# Shaping a nanobody against a head-tail adaptor protein

Target, the head-tail adaptor protein from Hyphomicrobiales: MTSILEGELAQTIADALTDADIPYDVTITRTVPGEPDPETPWIPGEPVVTNYACQGFTETFEADYISGGLVQANDLKVVILAPTLEITPSLTDTVTVRGQTYTIIRVMPDPALATIALQVRS

Starting nanobody, numbered sequentially along its chain: QVQLVESGGGLVQAGGSLRLSCAASGFTFSSANGHWYRQAPGKEREWVAAISASSGSTHYADSVKGRFTISRDNAKNTVYLQMNSLKPEDTAVYYCNVLTFDSSRKLHNYWGQGTQVTVSA

Here is the predicted structure of the unmutated complex.
Amino acid sequence: MTSILEGELAQTIADALTDADIPYDVTITRTVPGEPDPETPWIPGEPVVTNYACQGFTETFEADYISGGLVQANDLKVVILAPTLEITPSLTDTVTVRGQTYTIIRVMPDPALATIALQVRS
Amino acid sequence: QVQLVESGGGLVQAGGSLRLSCAASGFTFSSANGHWYRQAPGKEREWVAAISASSGSTHYADSVKGRFTISRDNAKNTVYLQMNSLKPEDTAVYYCNVLTFDSSRKLHNYWGQGTQVTVSA
């Protein structure tokens, strides 16, 4: 009884939600050197590309950050819900959100570790 | 900005041990292949050890296998070379080397400045 009602309620809530309040799908893409051939271990293997799905939001940076000189006017802030991402993003990863792929300029974890904010640039 | 800082070199008697460290900034070693190379006086630089990004597998040159151990500590973003049963033939400048991809999937090859290891008879 409770599980059937919870399932229908969850689906009804999902159906009623629109883009306005739902986090976006965000993908963090990581490329690392692959396994080397044991006979030539100094030569990297073929690159391994892994996509990590998570959820978050996009924001623009405030003028105060732009006046500080480290944020360009066209930079985007991607705020990731930290529990939805299994890795810690690094500056060599890329971010795809709403069909656009960005490089990561800075990683800014929040002190409570609930979100990870990324300064990104296309 | 990627930077590599090596430490732990010095003078040691044959049969002794040293632990070399390579601290990195600007990337994580879990995302990069780590290497140690060495260059003895009058010789070409030679590869010594590797630790892979993808699986953490380790590889060694035959001349050091069983005596040297490469490892990494992700919390300290550092790669180590534990050198045991040192021989005078191990005397060289030891270099940390890192292979990693940038966000454009271009492979970069970074080198530290080297640390001297001298093994006396």

Every structure and binding outcome here comes from a computer model's assessment of the interface, not from measurement.

## CDR1 and CDR2 beside target residues 30–35

What does S31→L in the binder's CDR1 do?

Prediction: Affinity is expected to rise. Serine only grazes target R30, V32 and P33, whereas leucine rests against R30 and V32, probably helped by its longer nonpolar side chain. Binder S103 also picks up target T92. This mutant becomes the parent, the design on which further substitutions are made.

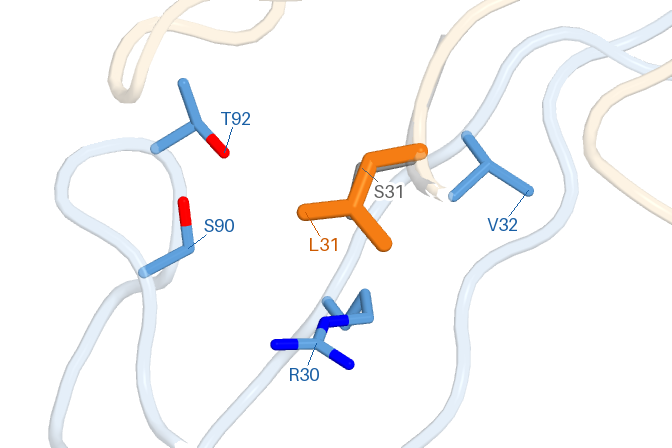
S31→L near target R30 and V32, with the old side chain gray, the new one orange and target residues blue. In every panel, a dashed line is a polar contact in that particular model; the text follows the consensus of the predictions, so the two can differ.

How does S54→W in CDR2 compare?

Prediction: Modelled affinity is about the same, so the parent stays. Serine's hydrogen bonds to target E35 give way to tryptophan packing against target V32, G34 and V48, perhaps an even trade.

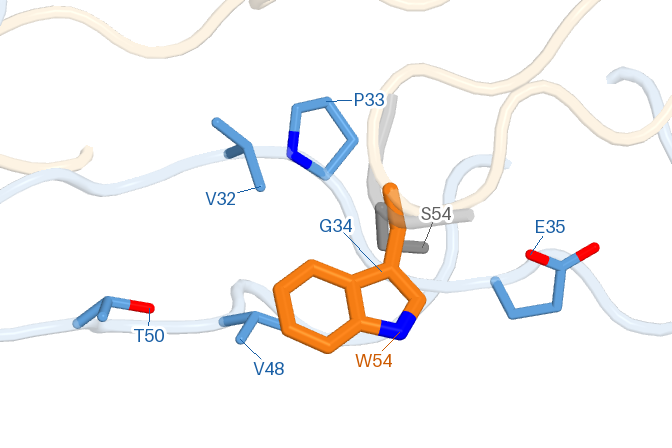
S54→W beside target V32, G34, E35 and V48.

What about S52→K in the same loop?

Prediction: A large loss, and the mutant is set aside. Serine hydrogen-bonds to target E35. Lysine might seem a natural partner for that acid, but the model cannot place this mutant reliably. The site may lack room for a long side chain.

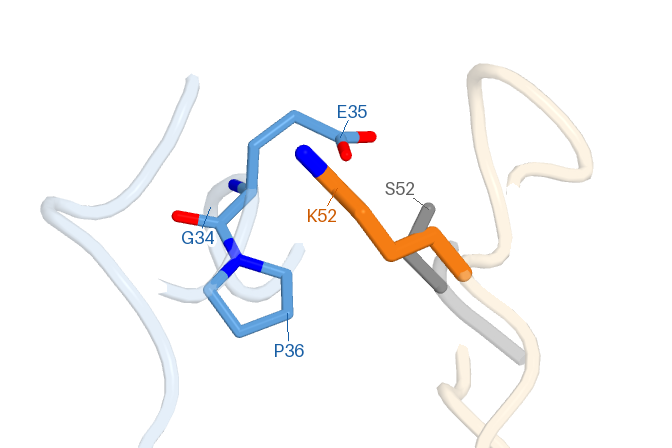
S52→K laid onto the parent's pose, near target G34, E35 and P36.

What follows from the neighbouring substitution A53→L?

Prediction: The mutant is far less likely to bind, by the model. Alanine sits against target V32, while leucine finds no steady partner. Binder N33 gains a hydrogen bond to the target G34 backbone, but binder S52 and S54 lose theirs to target E35, suggesting that the bulk displaces the loop. Alanine stays.

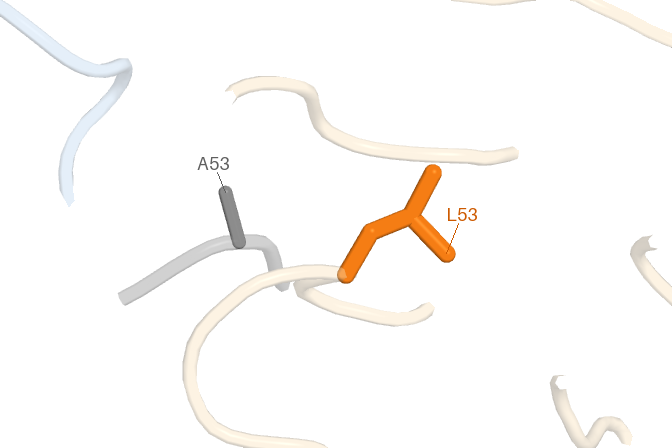
A53→L with the parent laid onto the new pose and no target residue close enough to draw.

## CDR3 and CDR2 along the target's proline-rich stretch

What happens when CDR3 takes T100→W and F101→Y together?

Prediction: A gain, making this the new parent. Threonine brushes target P33, and tryptophan holds no steady contact. Phenylalanine lies against target T31, V32, P33 and P47, whereas tyrosine meets P44 and P47 in a shifted pose. Binder T28 reaches target T92, binder L31 trades target R30 and V32 for P33 and T92, and binder N33 leaves target P33. Neither substitution can be credited alone.

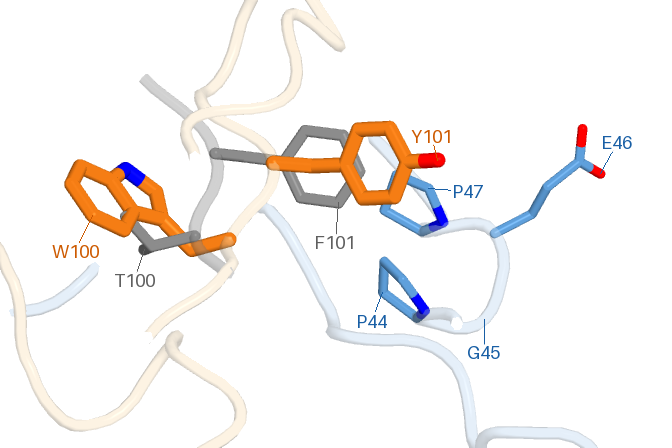
T100→W and F101→Y with target P44 through P47, the parent laid onto the new pose.

How does L107→F in CDR3 fare?

Prediction: It is expected to reduce affinity, so leucine stays. Both side chains touch target P44, but the pose moves. Binder L31 and N33 return to their earlier partners, and binder T28 leaves target T92. These contacts do not clearly explain the loss.

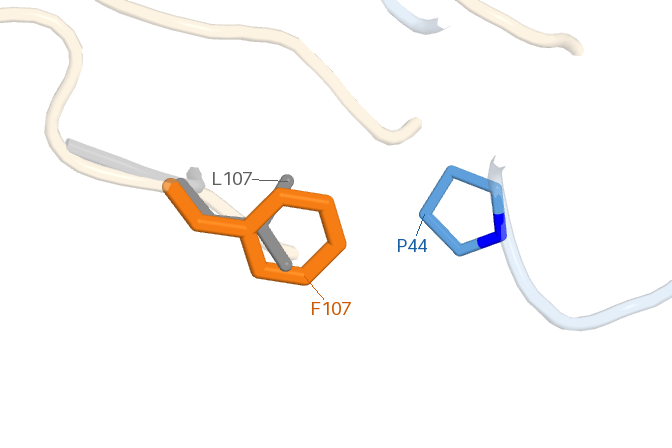
L107→F at target P44, with the parent laid onto the new pose.

What does A50→L in CDR2 bring?

Prediction: Essentially no change, and it is not kept. Alanine touches target P41, and leucine reaches P36 too. CDR1 rearranges as it does with L107→F, so that shift alone need not be costly.

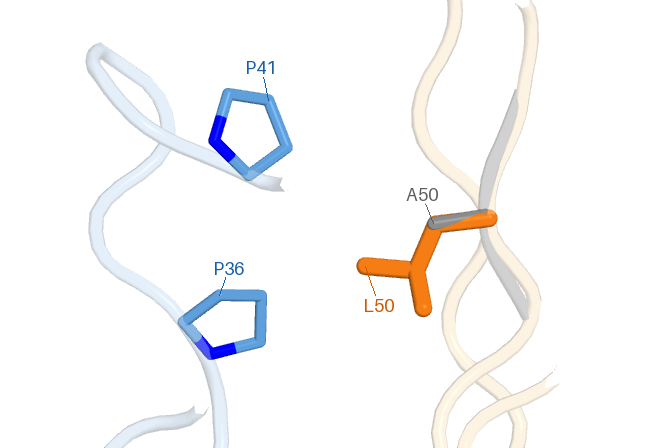
A50→L near target P36 and P41, with the parent laid onto the new pose.

And the polar alternative, A50→Q?

Prediction: Computed affinity again holds level. Glutamine only skims target P36 and P41, with the same CDR1 rearrangement. The position seems tolerant, and alanine remains.

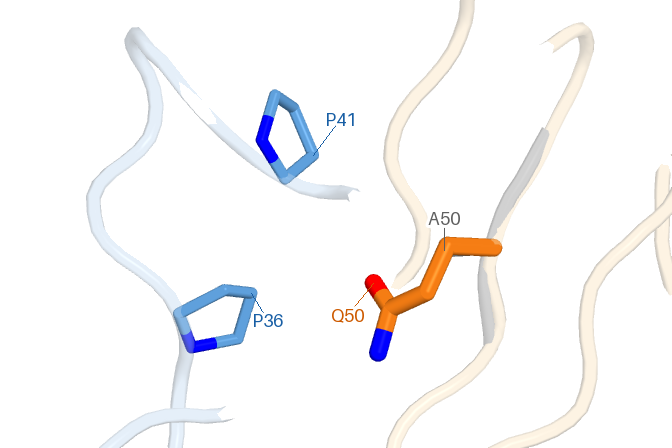
A50→Q near target P36 and P41, with the parent laid onto the new pose.

## CDR1 facing target T92 and P33

What is the effect of binder S30→N?

Prediction: The mutant is about as likely to bind as the parent, which stays. Either residue makes only glancing contact with target T92. A new hydrogen bond from binder R105 to the target P47 backbone brings no evident benefit.

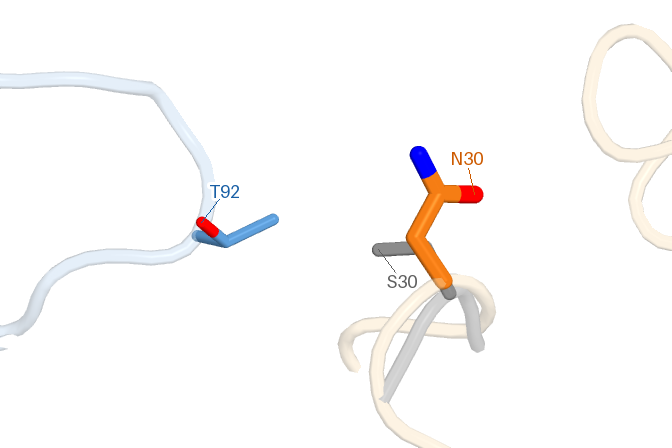
S30→N beside target T92.

What about binder N33→V?

Prediction: Modelled affinity is higher, and this mutant becomes the parent. Asparagine hardly reaches target P36 and P44, while valine settles against target P33, plausibly because a nonpolar side chain suits the proline ring. As the pose shifts, binder T28 moves from target T92 to hydrogen-bond with S90, and binder L31 leaves target P33 and T92 for R30.

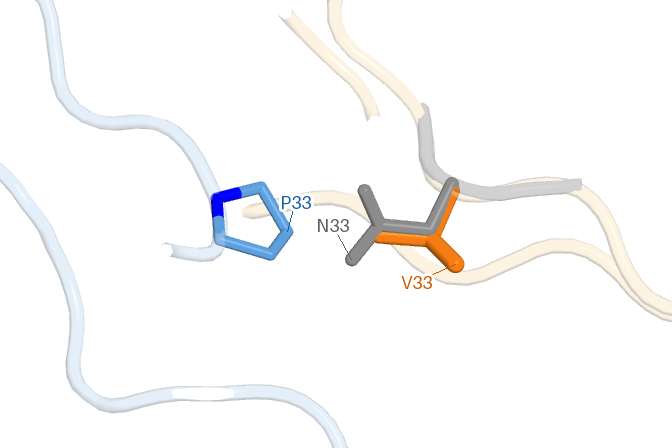
N33→V at target P33, with the parent laid onto the new pose.

## The loops around target residues 30–33 and 90–92

What comes of pairing binder L31→Q with Y101→M?

Prediction: A large loss, so neither is kept. Glutamine retains target R30 and V32 and adds hydrogen bonds to S90 and T92, while binder T28 loses target S90. Methionine keeps tyrosine's current partners, target T31, V32, P33 and P47. Burying a polar group or removing the ring could be responsible, but the pair cannot be separated.

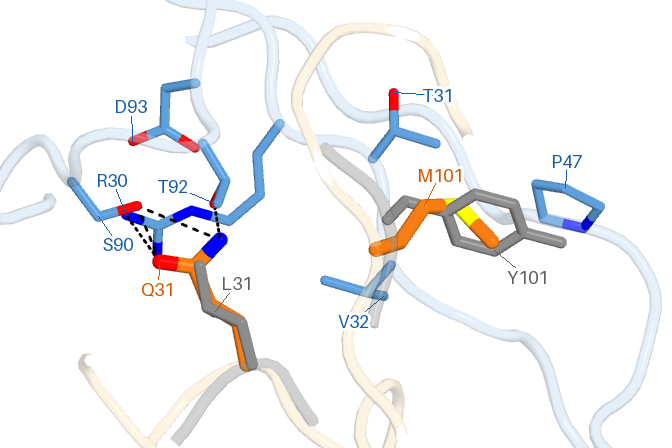
L31→Q and Y101→M among target R30, V32, P47, S90 and T92.

How does S103→R in CDR3 compare?

Prediction: Computed affinity is lower, and serine stays. Arginine keeps serine's contact with target T92 and adds target T103. The contacts leave this loss unexplained.

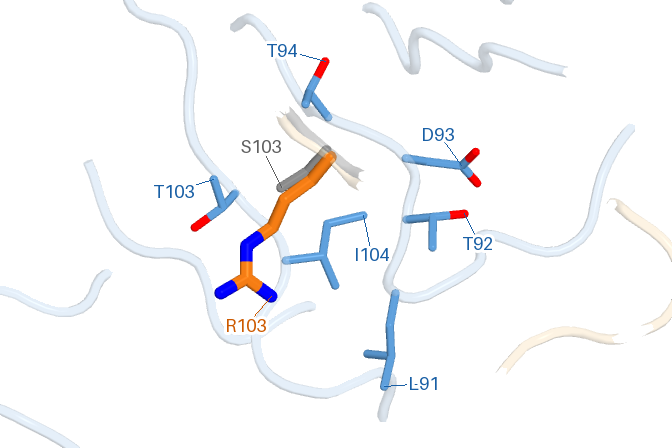
S103→R near target T92 and T103.

What does binder Y101→P do?

Prediction: It is expected to reduce affinity sharply and is dropped. Tyrosine covers target T31, V32, P33 and P47, whereas the proline mutant has no dependable modelled position. Proline removes the aromatic ring and constrains the backbone, which may distort CDR3.

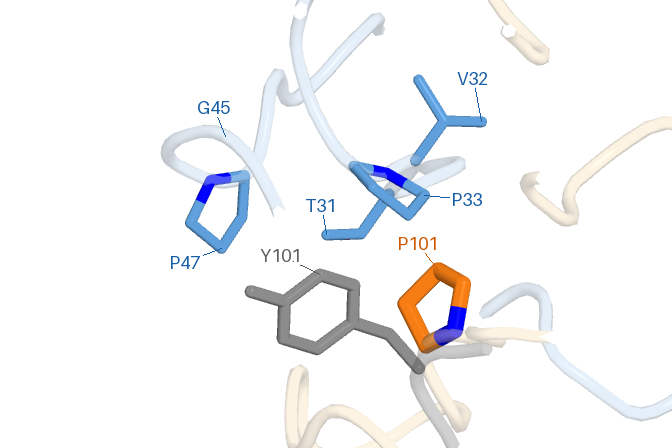
Y101→P with target T31, V32, P33 and P47.

And L31→Y in CDR1?

Prediction: The mutant is less likely to bind, by the model, so leucine stays. Tyrosine keeps target R30 and V32 and adds a hydrogen bond to R30, but binder T28 loses its hold on target S90. The ring may fit this spot less well.

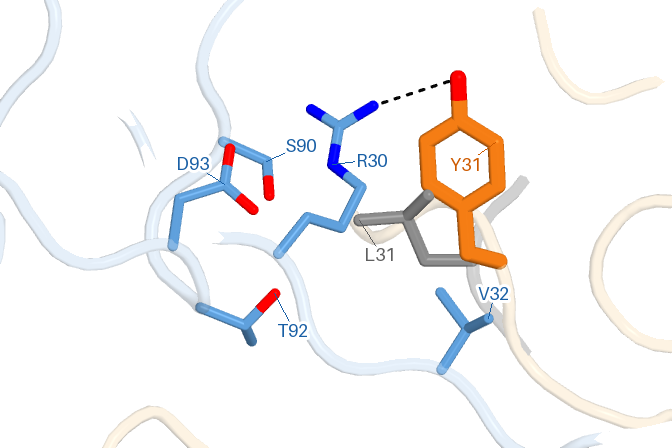
L31→Y near target R30, V32 and S90.

What follows from D102→E in CDR3?

Prediction: Modelled affinity is much lower, and the parent stands. Both acids scarcely meet target T92. Although hydrogen bonds appear elsewhere, binder R105 lets go of target T31, and binder S103 swaps packing on target T92 for a backbone hydrogen bond. The longer side chain may reshape the loop.

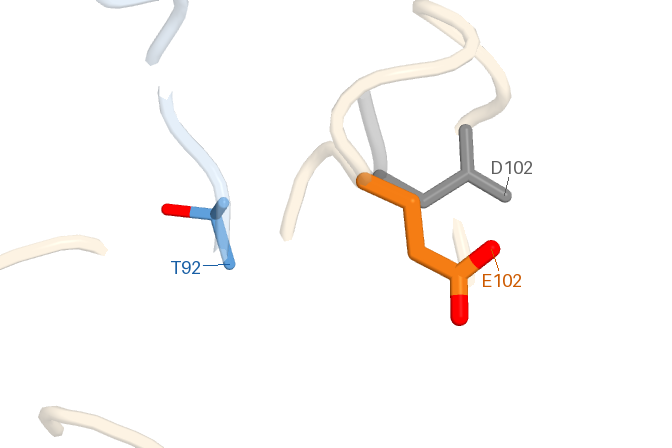
D102→E beside target T92.

What about D102→L at the same position?

Prediction: Another large loss, so aspartate stays. Leucine only brushes target L91 and T92. Binder L31 and W100 gain target T92, but L31 loses target V32 and binder T28 loses target S90. Since neither a similar charge nor a similar size replaces aspartate, it may support the loop's shape.

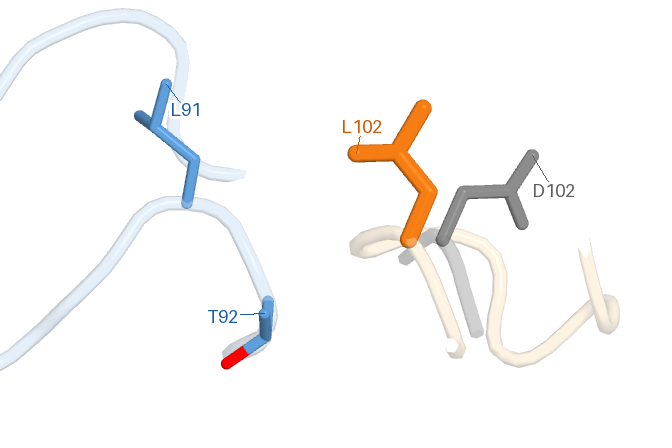
D102→L beside target L91 and T92.

How do binder S52→Y and Y101→W fare together?

Prediction: The mutant is far less likely to bind, by the model, and is set aside. Y52 trades serine's hydrogen bond to target E35 for packing on target P33, G34 and P36. W101 keeps target T31, P33 and P47 but misses V32, and binder R105 loses target T31 and V49. Either enlargement could be responsible.

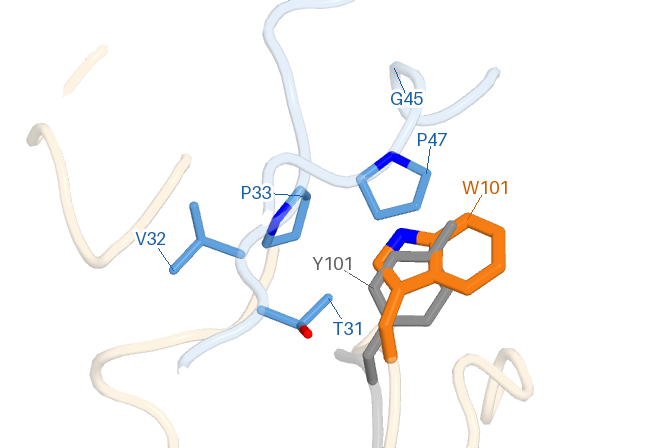
Y101→W with target T31, V32, P33 and P47.

What does L31→T in CDR1 do?

Prediction: Computed affinity is lower, and leucine is retained. Threonine still meets target R30 and V32, but binder T28 loses target S90 and binder L99 loses target P44. A shorter, more polar side chain may seat the binder less well.

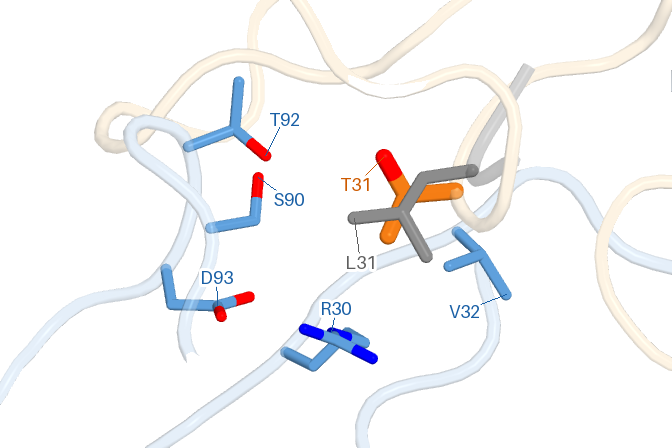
L31→T near target R30, V32 and S90.

## The whole interface

The best design carries S31→L, N33→V, T100→W and F101→Y. Its predicted affinity is far higher than the starting nanobody's, and its interface is modelled with confidence.

Final sequence: QVQLVESGGGLVQAGGSLRLSCAASGFTFSLAVGHWYRQAPGKEREWVAAISASSGSTHYADSVKGRFTISRDNAKNTVYLQMNSLKPEDTAVYYCNVLWYDSSRKLHNYWGQGTQVTVSA

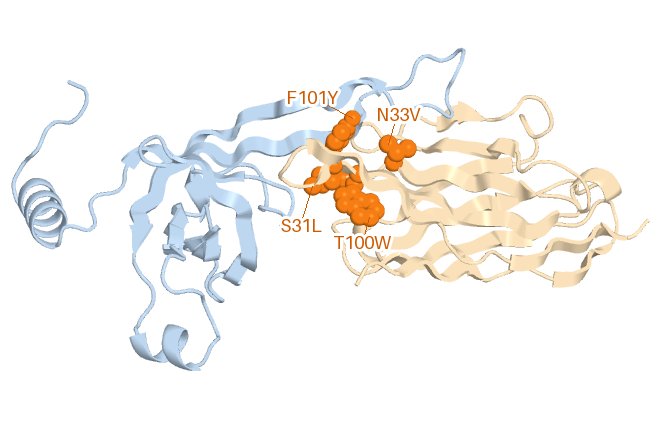
The final complex, with the target pale blue, the binder pale orange and side chains that differ from the start as orange spheres.

The predictions favor medium-sized nonpolar side chains in CDR1: leucine at 31 against target R30 and V32, and valine at 33 against target P33. They also favor keeping binder T28's hydrogen bond to target S90. In CDR2, serines 52, 55 and 57 hydrogen-bond to target E35, and small residues are preferred at 52 and 53, while 50 and 54 tolerate the changes tried. Binder H35, W47, H59 and L99, never varied, cover the target's P36, P41, W42 and P44.

In CDR3, the favored combination is tyrosine at 101 alongside W100, aspartate at 102 and serine at 103, with R105 reaching target T31 and V49. The predictions argue against bulk at binder 52 or 53, proline at 101, replacing D102, arginine at 103 and phenylalanine at 107. Extra contacts alone are a poor guide, especially when established ones are lost to make them.